# Side-chain recognition in a minibinder for a BTB domain-containing protein

The target is a BTB domain-containing protein from Rhabditophanes sp. KR3021.

Target sequence: MATSMRCPNYEKLAEQNPFAIVELILTNGTIKVSRTVLSCQSDYFYALFKNDPTKDKFEIPQIELEHLKCYLEVMQKTETFVLDGESVFKLTTIQKELQSPYLESLIVNWLENNLEKSYLPIIHEGACNIPSQLLRQKTKKLIQDNFKVTSK

Starting binder sequence: MEEIFEIADELFERMDRPGDRLSPEEVRRYPEEIERIAREAGGDDPELEFRARLLLILLALFFN

Predicted complex (target, then binder):
């Protein structure tokens, strides 16, 4: 079993550059996080911090604290982190803001393997909010397969 | 054959036509018809409800 830490360790990054810490004022709370951790896989945060490189407080009322915490947990944990429906819903919701290629790949892979009735809201949100042609084509095929009678 | 399969065949055929777009009336009509089928199926016919929900997703992805 591989025990690789592929995602950035934001505690280690903060130790290397304590001035990289920003305070995010979110829906239902605040959080202090390294701007390096936030921007390394999120086009949204990358652009946000590039436009205001000295600003250390940001109001982002469209992002829920618990959704960002879920994202940060995923980024910190290894590739063996097991997603469940509640976590994927939070990630799918925040992904429309984050535009993270890593998170997109994670969500797409989960959705491709979990096309079930109990996950329809998550499938809908993911397919609508994630600009991935692969996800769209895989979703199209799964839908078509559910209407096939017989294949020869 | 169920009404949902007729709607599905129509939508699948239209997806394959380049530049085919739903009219404003169709943008309203298709979701209303499919949502009605899903509501009428409810918990009594979960496979029909599932297929109806899949077509709503298809509309959102390819005809929006």
């Amino acid at each position: 079993m591989a025990t690789s830490m592929r995602c950035p360790n934001y505690e280690k990054l903060a130790e290397q550059n304590p001035f990289a810490i920003v305070e995010l004022i979110l829906t239902n709370g605040t959080i202090k996080v390294s701007r390096t951790v936030l921007s390394c896989q999120s086009d949204y945060f990358y652009a946000l911090f590039k436009n205001d490189p000295t600003k250390d407080k940001f109001e982002i009322p469209q992002i829920e604290l618990e959704h960002l915490k879920c994202y940060l947990e995923v980024m910190q944990k290894t590739e063996t982190f097991v997603l469940d429906g509640e976590s994927v819903f939070k990630l799918t919701t925040i992904q429309k803001e984050l535009q993270s290629p890593y998170l997109e790949s994670l969500i797409v892979n989960w959705l491709e393997n979990n096309l079930e009735k109990s996950y329809l809201p998550i499938i809908h949100e993911g397919a609508c909010n994630i600009p991935s042609q692969l996800l769209r084509q895989k979703t199209k095929k799964l839908i078509q397969d559910n209407f096939k009678v017989t294949s020869k | 054959m169920e009404e949902i399969f007729e709607i599905a065949d129509e939508l699948f055929e239209r997806m394959d036509r380049p530049g085919d777009r739903l009219s404003p009336e169709e943008v309203r009509r298709y979701p209303e018809e499919i949502e009605r089928i899903a509501r009428e199926a409810g918990g009594d016919d979960p496979e029909l409800e599932f297929r109806a929900r899949l077509l709503l997703i298809l509309l959102a992805l390819f005809f929006n």

All structures and outcomes described here are predictions from a structural model, plausible but unverified by measurement.

## 1. Candidate L54F

According to the prediction, the L54F variant binds the target worse than the parent sequence, which here is the starting binder. Leu54, in the binder's third helix, rests against target Ile143 and Asn146. Phenylalanine also reaches Lys117, Leu120 and Phe147, but contacts elsewhere lapse, including a hydrogen bond from binder Arg51 to the backbone of target Asn146. The rigid ring may touch more surface while fitting it less well.

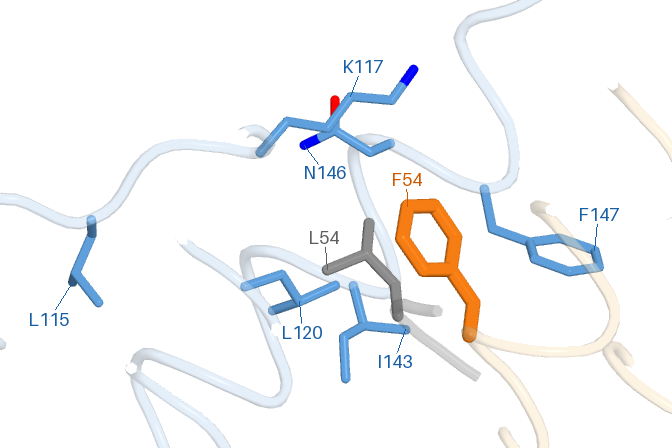
L54F beside target Lys117, Leu120, Ile143, Asn146 and Phe147, with the old side chain in gray, the new one in orange and target residues in blue. Throughout, dashed lines are the polar contacts of just the one model drawn; the text counts only contacts that most of the models share.

## 2. Candidate A8F

The binder with A8F should bind the target about as avidly as the parent sequence. Ala8, in the first helix, touches target Phe147, and the new ring extends to Lys148. Binder Asp9 gains a salt bridge to that lysine, while Arg51 shifts its backbone hydrogen bond from target Asn146 to Val149. The site apparently has room for bulk without rewarding it, and alanine stays.

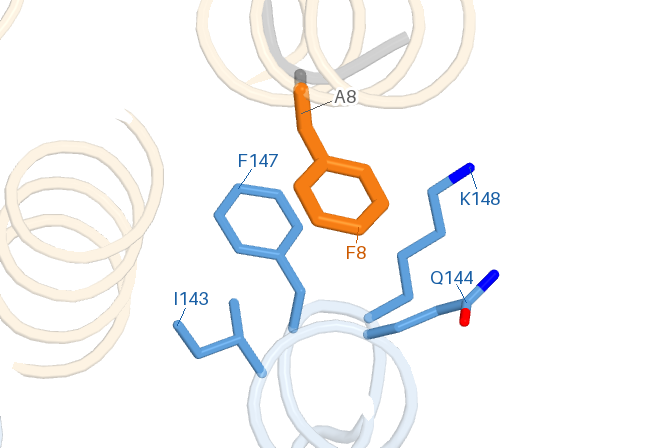
A8F near target Phe147 and Lys148.

## 3. Candidate P46Q, F50Q, L54K, L61D

If P46Q, F50Q, L54K and L61D are introduced, binding is predicted to weaken sharply. In the parent's third helix, Pro46 has no lasting contact, but Phe50 covers target Lys117 and Leu120, Leu54 meets Ile143, and Leu61 meets Ala127 and Thr139. The variant cannot be placed reliably on the target. Polar and charged groups are costly to strip of water, which probably makes them poor substitutes here, though no single mutation can be blamed.

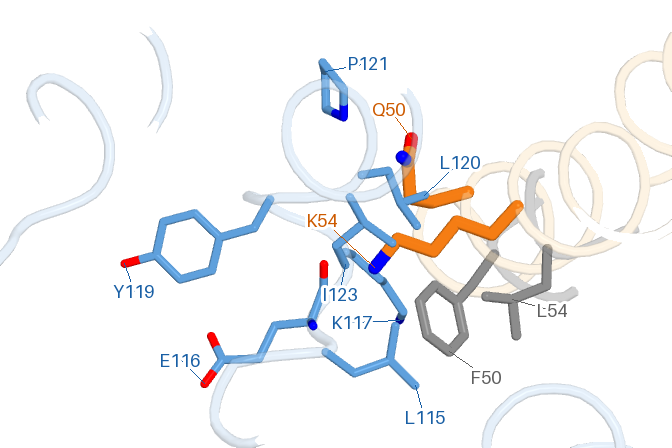
F50Q and L54K overlaid on the parent's pose, near target Glu116, Lys117, Leu120 and Ile123.

## 4. Candidate F5W, F12L, F50M, L54A

The variant with F5W, F12L, F50M and L54A is predicted to bind less strongly than the parent sequence. Binder position 5 trades target Phe147 for Ser151, and position 12 trades Ile143, Gln144 and Phe147 for Val149. Met50 and Ala54 both touch Phe147 but give up Leu120 and Ile143, respectively. Together the mutations seem to thin the hydrophobic cover over the target's helices.

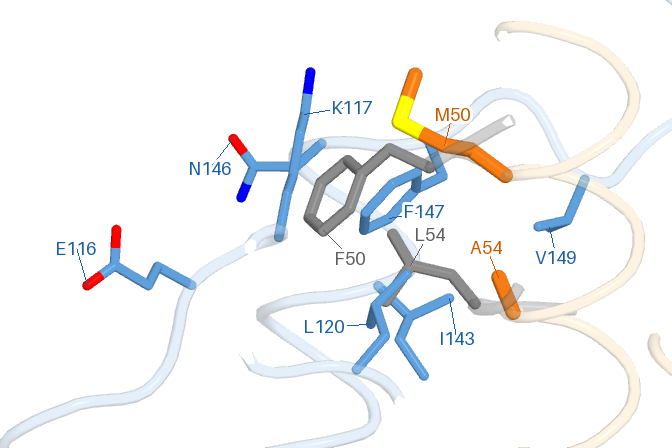
F50M and L54A with target Lys117, Leu120, Ile143 and Phe147.

## 5. Candidate L55N

Benchmarked against the parent sequence, the L55N variant ranks far lower for predicted binding. Leu55, in the third helix, is among the binder side chains surrounding target Phe147. With asparagine there, no dependable binding mode emerges. A polar amide is likely a poor neighbor for that ring, and asparagine's low helix propensity may add to the cost.

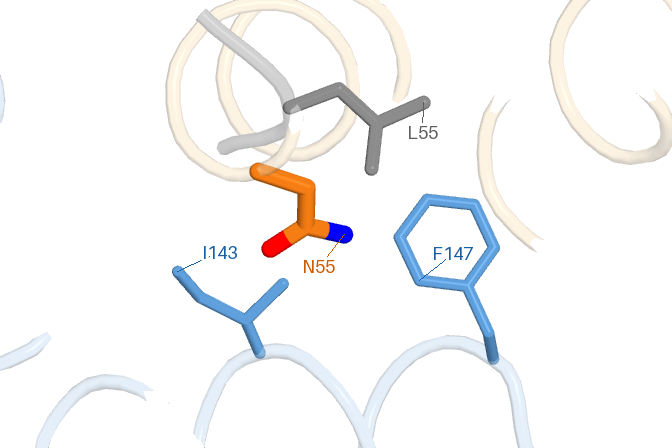
L55N overlaid on the parent's pose, near target Ile143 and Phe147.

## 6. Candidate D16T

The takeaway for D16T is that predicted binding holds steady. Binder Asp16, in the first helix, forms a salt bridge with target Lys140, whereas threonine makes no persistent contact. The bridge appears dispensable, as ion pairs often are when water can solvate both partners. With nothing gained, Asp16 stays.

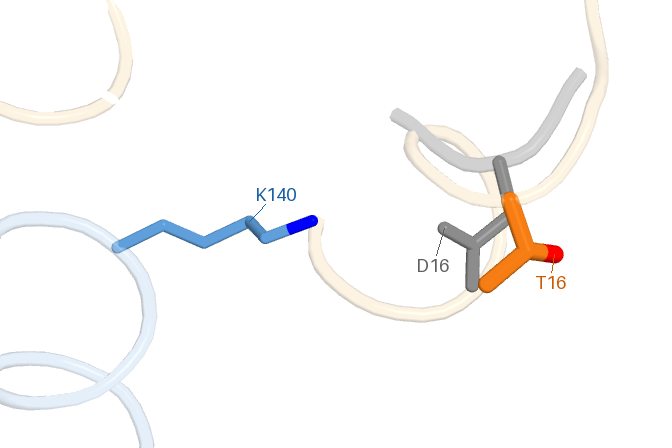
D16T opposite target Lys140.

## 7. Candidate R53W

According to the prediction, the R53W variant binds much as the parent sequence does. Arg53, in the binder's third helix, leans on target Leu120, and tryptophan spreads across Leu120, Pro121 and His124. This helical patch evidently accepts a large aromatic group, but the wider contact brings no clear benefit and the mutation is not kept.

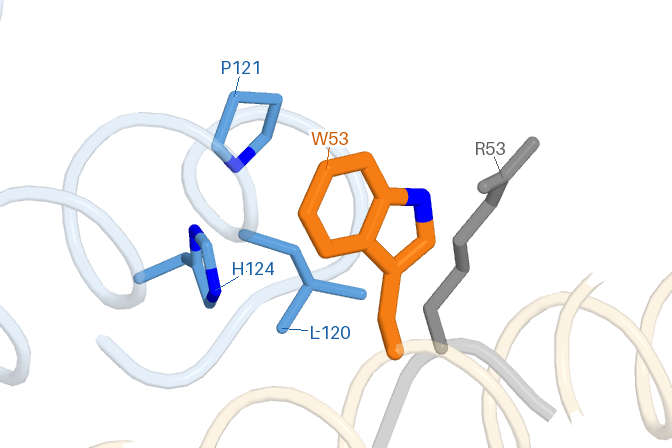
R53W with target Leu120, Pro121 and His124.

## 8. Candidate R51Q

The binder with R51Q should bind less avidly than the parent sequence. Binder Arg51 lies against target Phe147 while hydrogen bonding to the backbone of Asn146. Glutamine can also donate hydrogen bonds, but it is shorter and uncharged, and the variant's position on the target becomes uncertain. Reach and positive charge may both help in engaging the backbone carbonyls here.

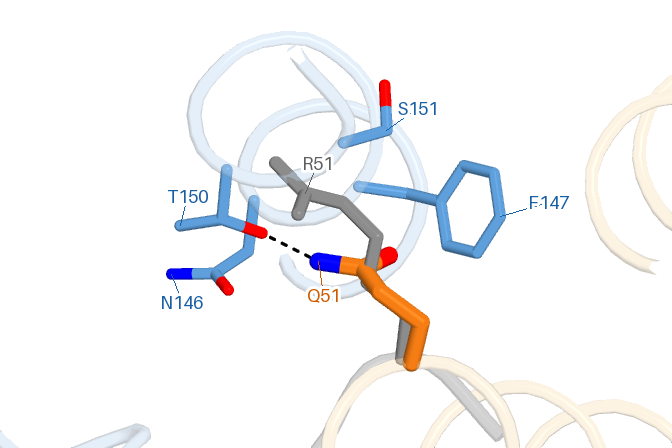
R51Q near target Asn146, Phe147, Thr150 and Ser151.

## 9. Candidate F5I, R53N, L58R, L61Q

If F5I, R53N, L58R and L61Q are introduced, binding is expected to fall steeply. In the parent, Phe5 touches target Phe147, Arg53 touches Leu120, Leu58 touches Ile143, and Leu61 lies by Ala127 and Thr139. The model finds no credible arrangement for the new complex. Replacing leucines with arginine and glutamine on the binding face is a plausible cause, although the effects cannot be separated.

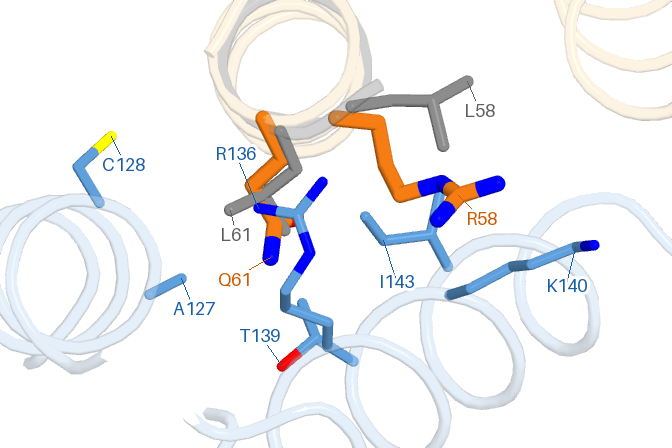
L61Q and L58R overlaid on the parent's pose, near target Ala127, Arg136, Thr139, Lys140 and Ile143.

## 10. Candidate L54M

The L54M variant is predicted to bind more strongly, and it becomes the parent sequence. Where leucine meets target Ile143 and Asn146, methionine spans Leu120, Ile143 and Phe147. Binder Asp9 gains a salt bridge to target Lys148, Arg53 hydrogen bonds to His124, and Arg51 shifts to the backbone of Phe147 and Lys148.

The contacts lost elsewhere are the same as with L54F, so they cannot explain the opposite outcomes. More likely, a flexible, unbranched chain settles among these hydrophobic residues better than a rigid ring does.

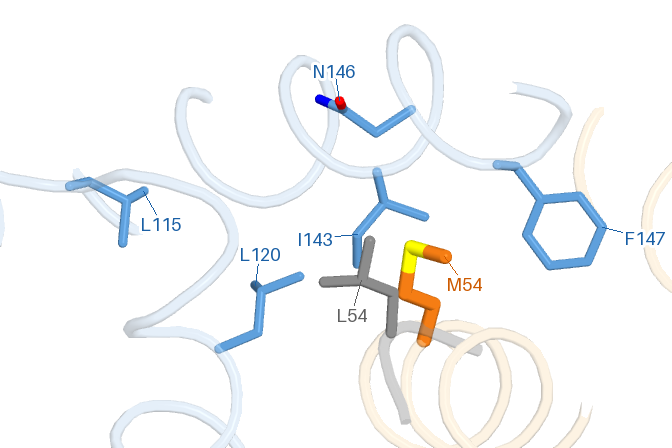
L54M among target Leu120, Ile143, Asn146 and Phe147.

## 11. Candidate R51Y, I57H, L58Y, L61Y

Benchmarked against the new parent sequence, the variant with R51Y, I57H, L58Y and L61Y ranks far lower for predicted binding. The mutations remove the binder arginine that holds the target backbone. They also put polar rings in place of Ile57 and Leu58, both against target Ile143, and Leu61, beside Thr139. No trustworthy pose results. Crowding and lost hydrogen bonds may both contribute, but the result does not indict any one ring.

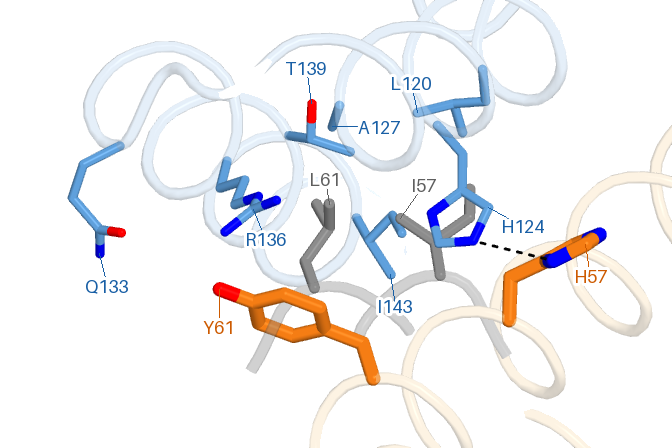
I57H and L61Y near target Leu120, His124, Ala127, Arg136, Thr139 and Ile143.

## 12. Candidate R51L

The takeaway for R51L is that predicted binding deteriorates severely. Leucine still touches target Phe147 but cannot make the arginine's hydrogen bonds to the backbone of Phe147 and Lys148. Binder Asp9 also loses its bridge to target Lys148, and Arg53 its bond to His124. Taken with R51Q, this suggests that position 51 needs a long, cationic donor as well as nonpolar contact.

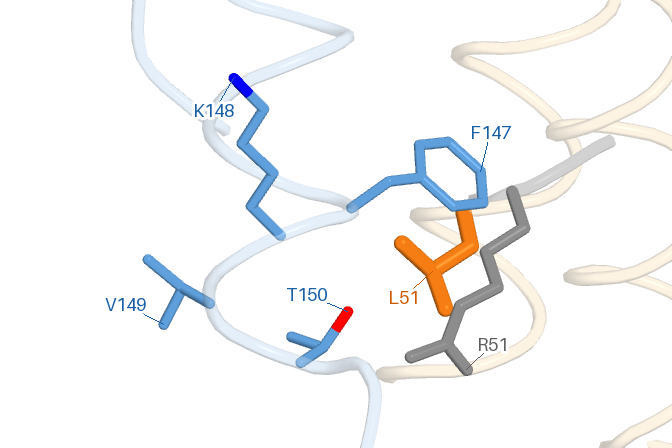
R51L beside target Phe147, Lys148, Val149 and Thr150.

## 13. Candidate L61W

According to the prediction, the L61W variant binds worse than the parent sequence. Leu61, near the end of the binder's third helix, contacts target Ala127, Ile130, Arg136 and Thr139. Tryptophan keeps these, adds Ile123 and Leu135, and hydrogen bonds to the backbone of Ala127, while binder Leu56 loses touch with target His124. The contacts do not readily explain the decline, though the bulky indole may displace the helix.

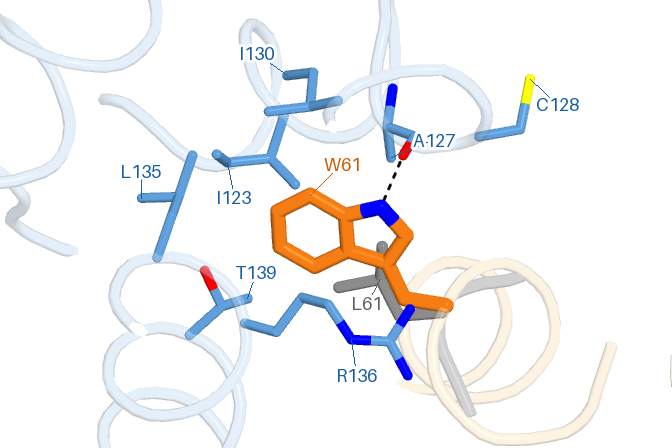
L61W among target Ile123, Ala127, Ile130, Leu135, Arg136 and Thr139.

## 14. Candidate F5P, F12V, L56I, F62I

The binder with F5P, F12V, L56I and F62I should bind far less avidly than the parent sequence. There, Phe5 and Phe12 both contact target Phe147, Leu56 meets His124, and Phe62 lies against Arg136 and Lys140. The variant has no well-defined placement. Losing aromatic surface probably hurts, and proline and β-branched residues may also unsettle the binder's helices.

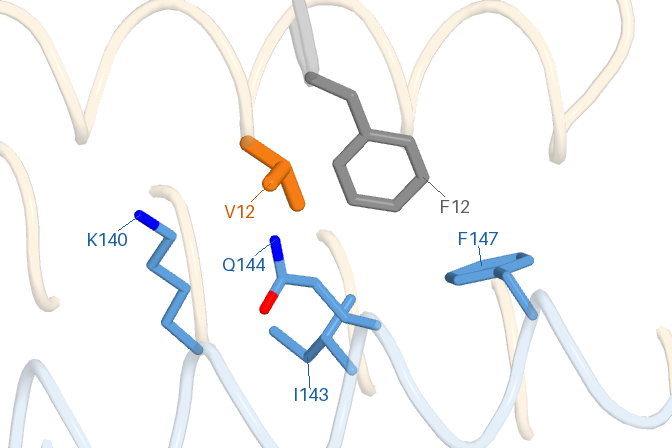
F12V near target Lys140, Ile143, Gln144 and Phe147.

## 15. Candidate M15I, R29E, E47D, R51K

If M15I, R29E, E47D and R51K are introduced, binding is predicted to stay about the same, so none is carried forward. Binder Ile15 keeps methionine's contact with target Lys140, and position 29, in the second helix, stays clear of the target. Asp47 only grazes target Thr150 and lacks glutamate's bond to the Ser151 backbone. Lys51 hydrogen bonds to Thr150 and the backbone of Asn146 and Phe147, consistent with another long cation standing in for arginine.

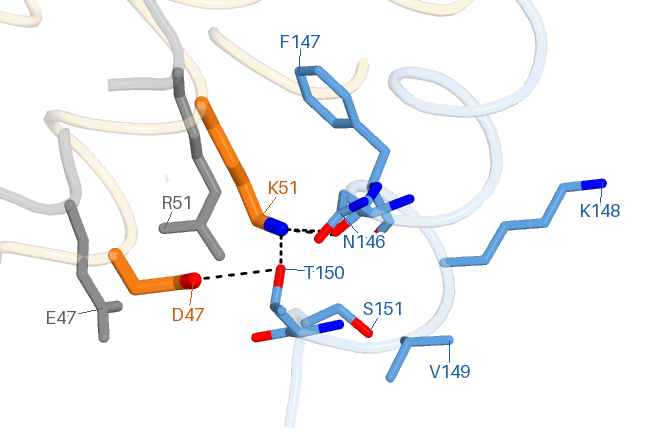
R51K and E47D along target Asn146, Phe147, Thr150 and Ser151.

## 16. Candidate E47D, R53L, L56R, L61Y

The variant with E47D, R53L, L56R and L61Y is expected to bind more strongly, and it becomes the parent sequence. Binder Asp47 keeps glutamate's bond to the backbone of target Ser151 and adds one to its side chain. Leu53 gives up a hydrogen bond to target His124 for nonpolar contact across Leu120, Pro121 and His124, while Arg56 still touches His124. Tyr61 leaves target Ala127 and Ile130 for Ile123 and Cys128, stays against Arg136 and Thr139, and adds a hydrogen bond to the Arg136 backbone.

Closer fit along the third helix may explain the gain, but the credit belongs to the set. L61Y also appears in candidate 11 and E47D in candidate 15, with different outcomes.

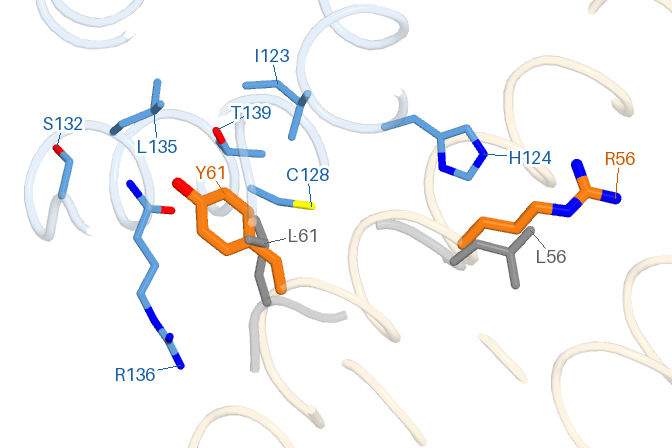
L61Y and L56R with target Ile123, His124, Cys128, Arg136 and Thr139.

## 17. Candidate F12Y, M15N, A60W, F62G

Benchmarked against this parent sequence, the variant with F12Y, M15N, A60W and F62G ranks far lower for predicted binding, and its docking is unresolved. In the parent, Phe12 meets target Ile143, Gln144 and Phe147, Met15 and Phe62 flank Lys140, and Ala60 just brushes Cys128. Asparagine and glycine would strip nonpolar cover from the lysine's aliphatic stem, while tyrosine and tryptophan might crowd their sites. Any of these could contribute.

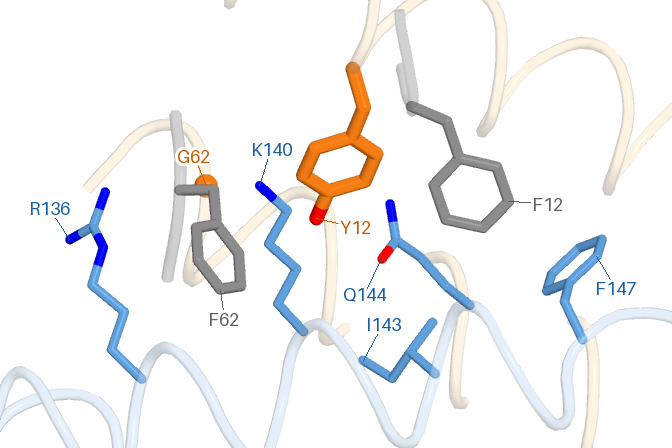
F12Y and F62G overlaid on the parent's pose, near target Arg136, Lys140, Ile143 and Phe147.

## 18. Candidate L59I

The takeaway for L59I is that predicted binding deteriorates, so leucine stays. Neither side chain makes lasting contact with the target from this third-helix position. Some new contacts form elsewhere, but binder Phe12 loses target Phe147, Phe62 loses Arg136, and the Tyr61 side chain loses its bond to the Arg136 backbone. The effect seems indirect, with β-branching perhaps disturbing the helix that presents the contact residues.

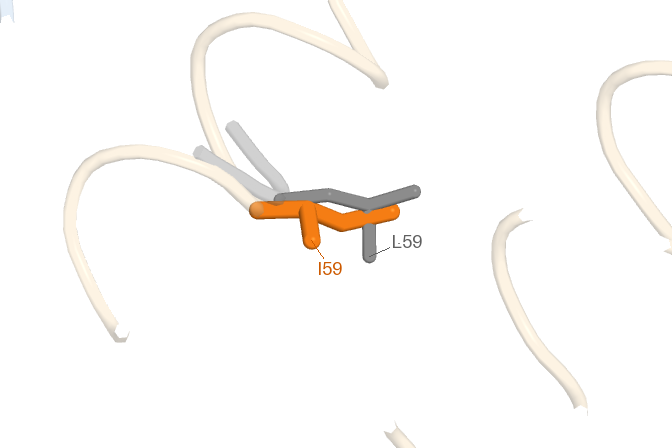
L59I, with no target residue close enough to be drawn.

## What the target wants from a binder

The best design overall is candidate 16, which carries E47D, R53L, L54M, L56R and L61Y and is predicted, with a confidently modelled interface, to bind far better than the starting binder.

Final binder sequence: MEEIFEIADELFERMDRPGDRLSPEEVRRYPEEIERIAREAGGDDPDLEFRALMLRILLAYFFN

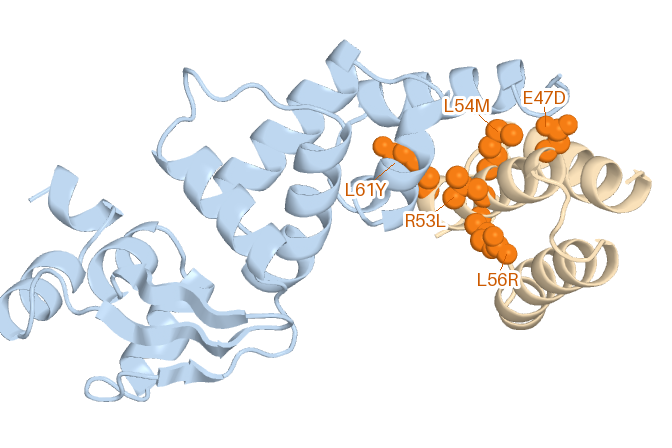
The final complex, with the target in pale blue, the binder in pale orange and side chains that differ from the start as orange spheres.

The predictions favor a hydrophobic face built from the binder's first and third helices. Phe5, Ala8, Phe12 and Leu55 surround the target's loop residue Phe147, while Phe50, Ile57 and Leu58 cover its helical surface at Leu120 and Ile143. Position 54 links these patches and does best with flexible methionine. Met15 and Phe62 lie against target Lys140. Within this face, single mutations test positions 54 and 55 most directly.

The polar anchor is binder position 51, where the predictions favor arginine, or possibly lysine, bonding to the target backbone around Phe147. Asp47, Leu53, Arg56 and Tyr61 are favored as a group, whereas binder positions 8 and 16 appear tolerant.

The predictions argue against polar replacements in the hydrophobic face, uncharged residues at binder position 51, phenylalanine at 54, tryptophan at 61 and isoleucine at 59. Throughout, a larger side chain that touches more of the target is no guarantee of better predicted binding.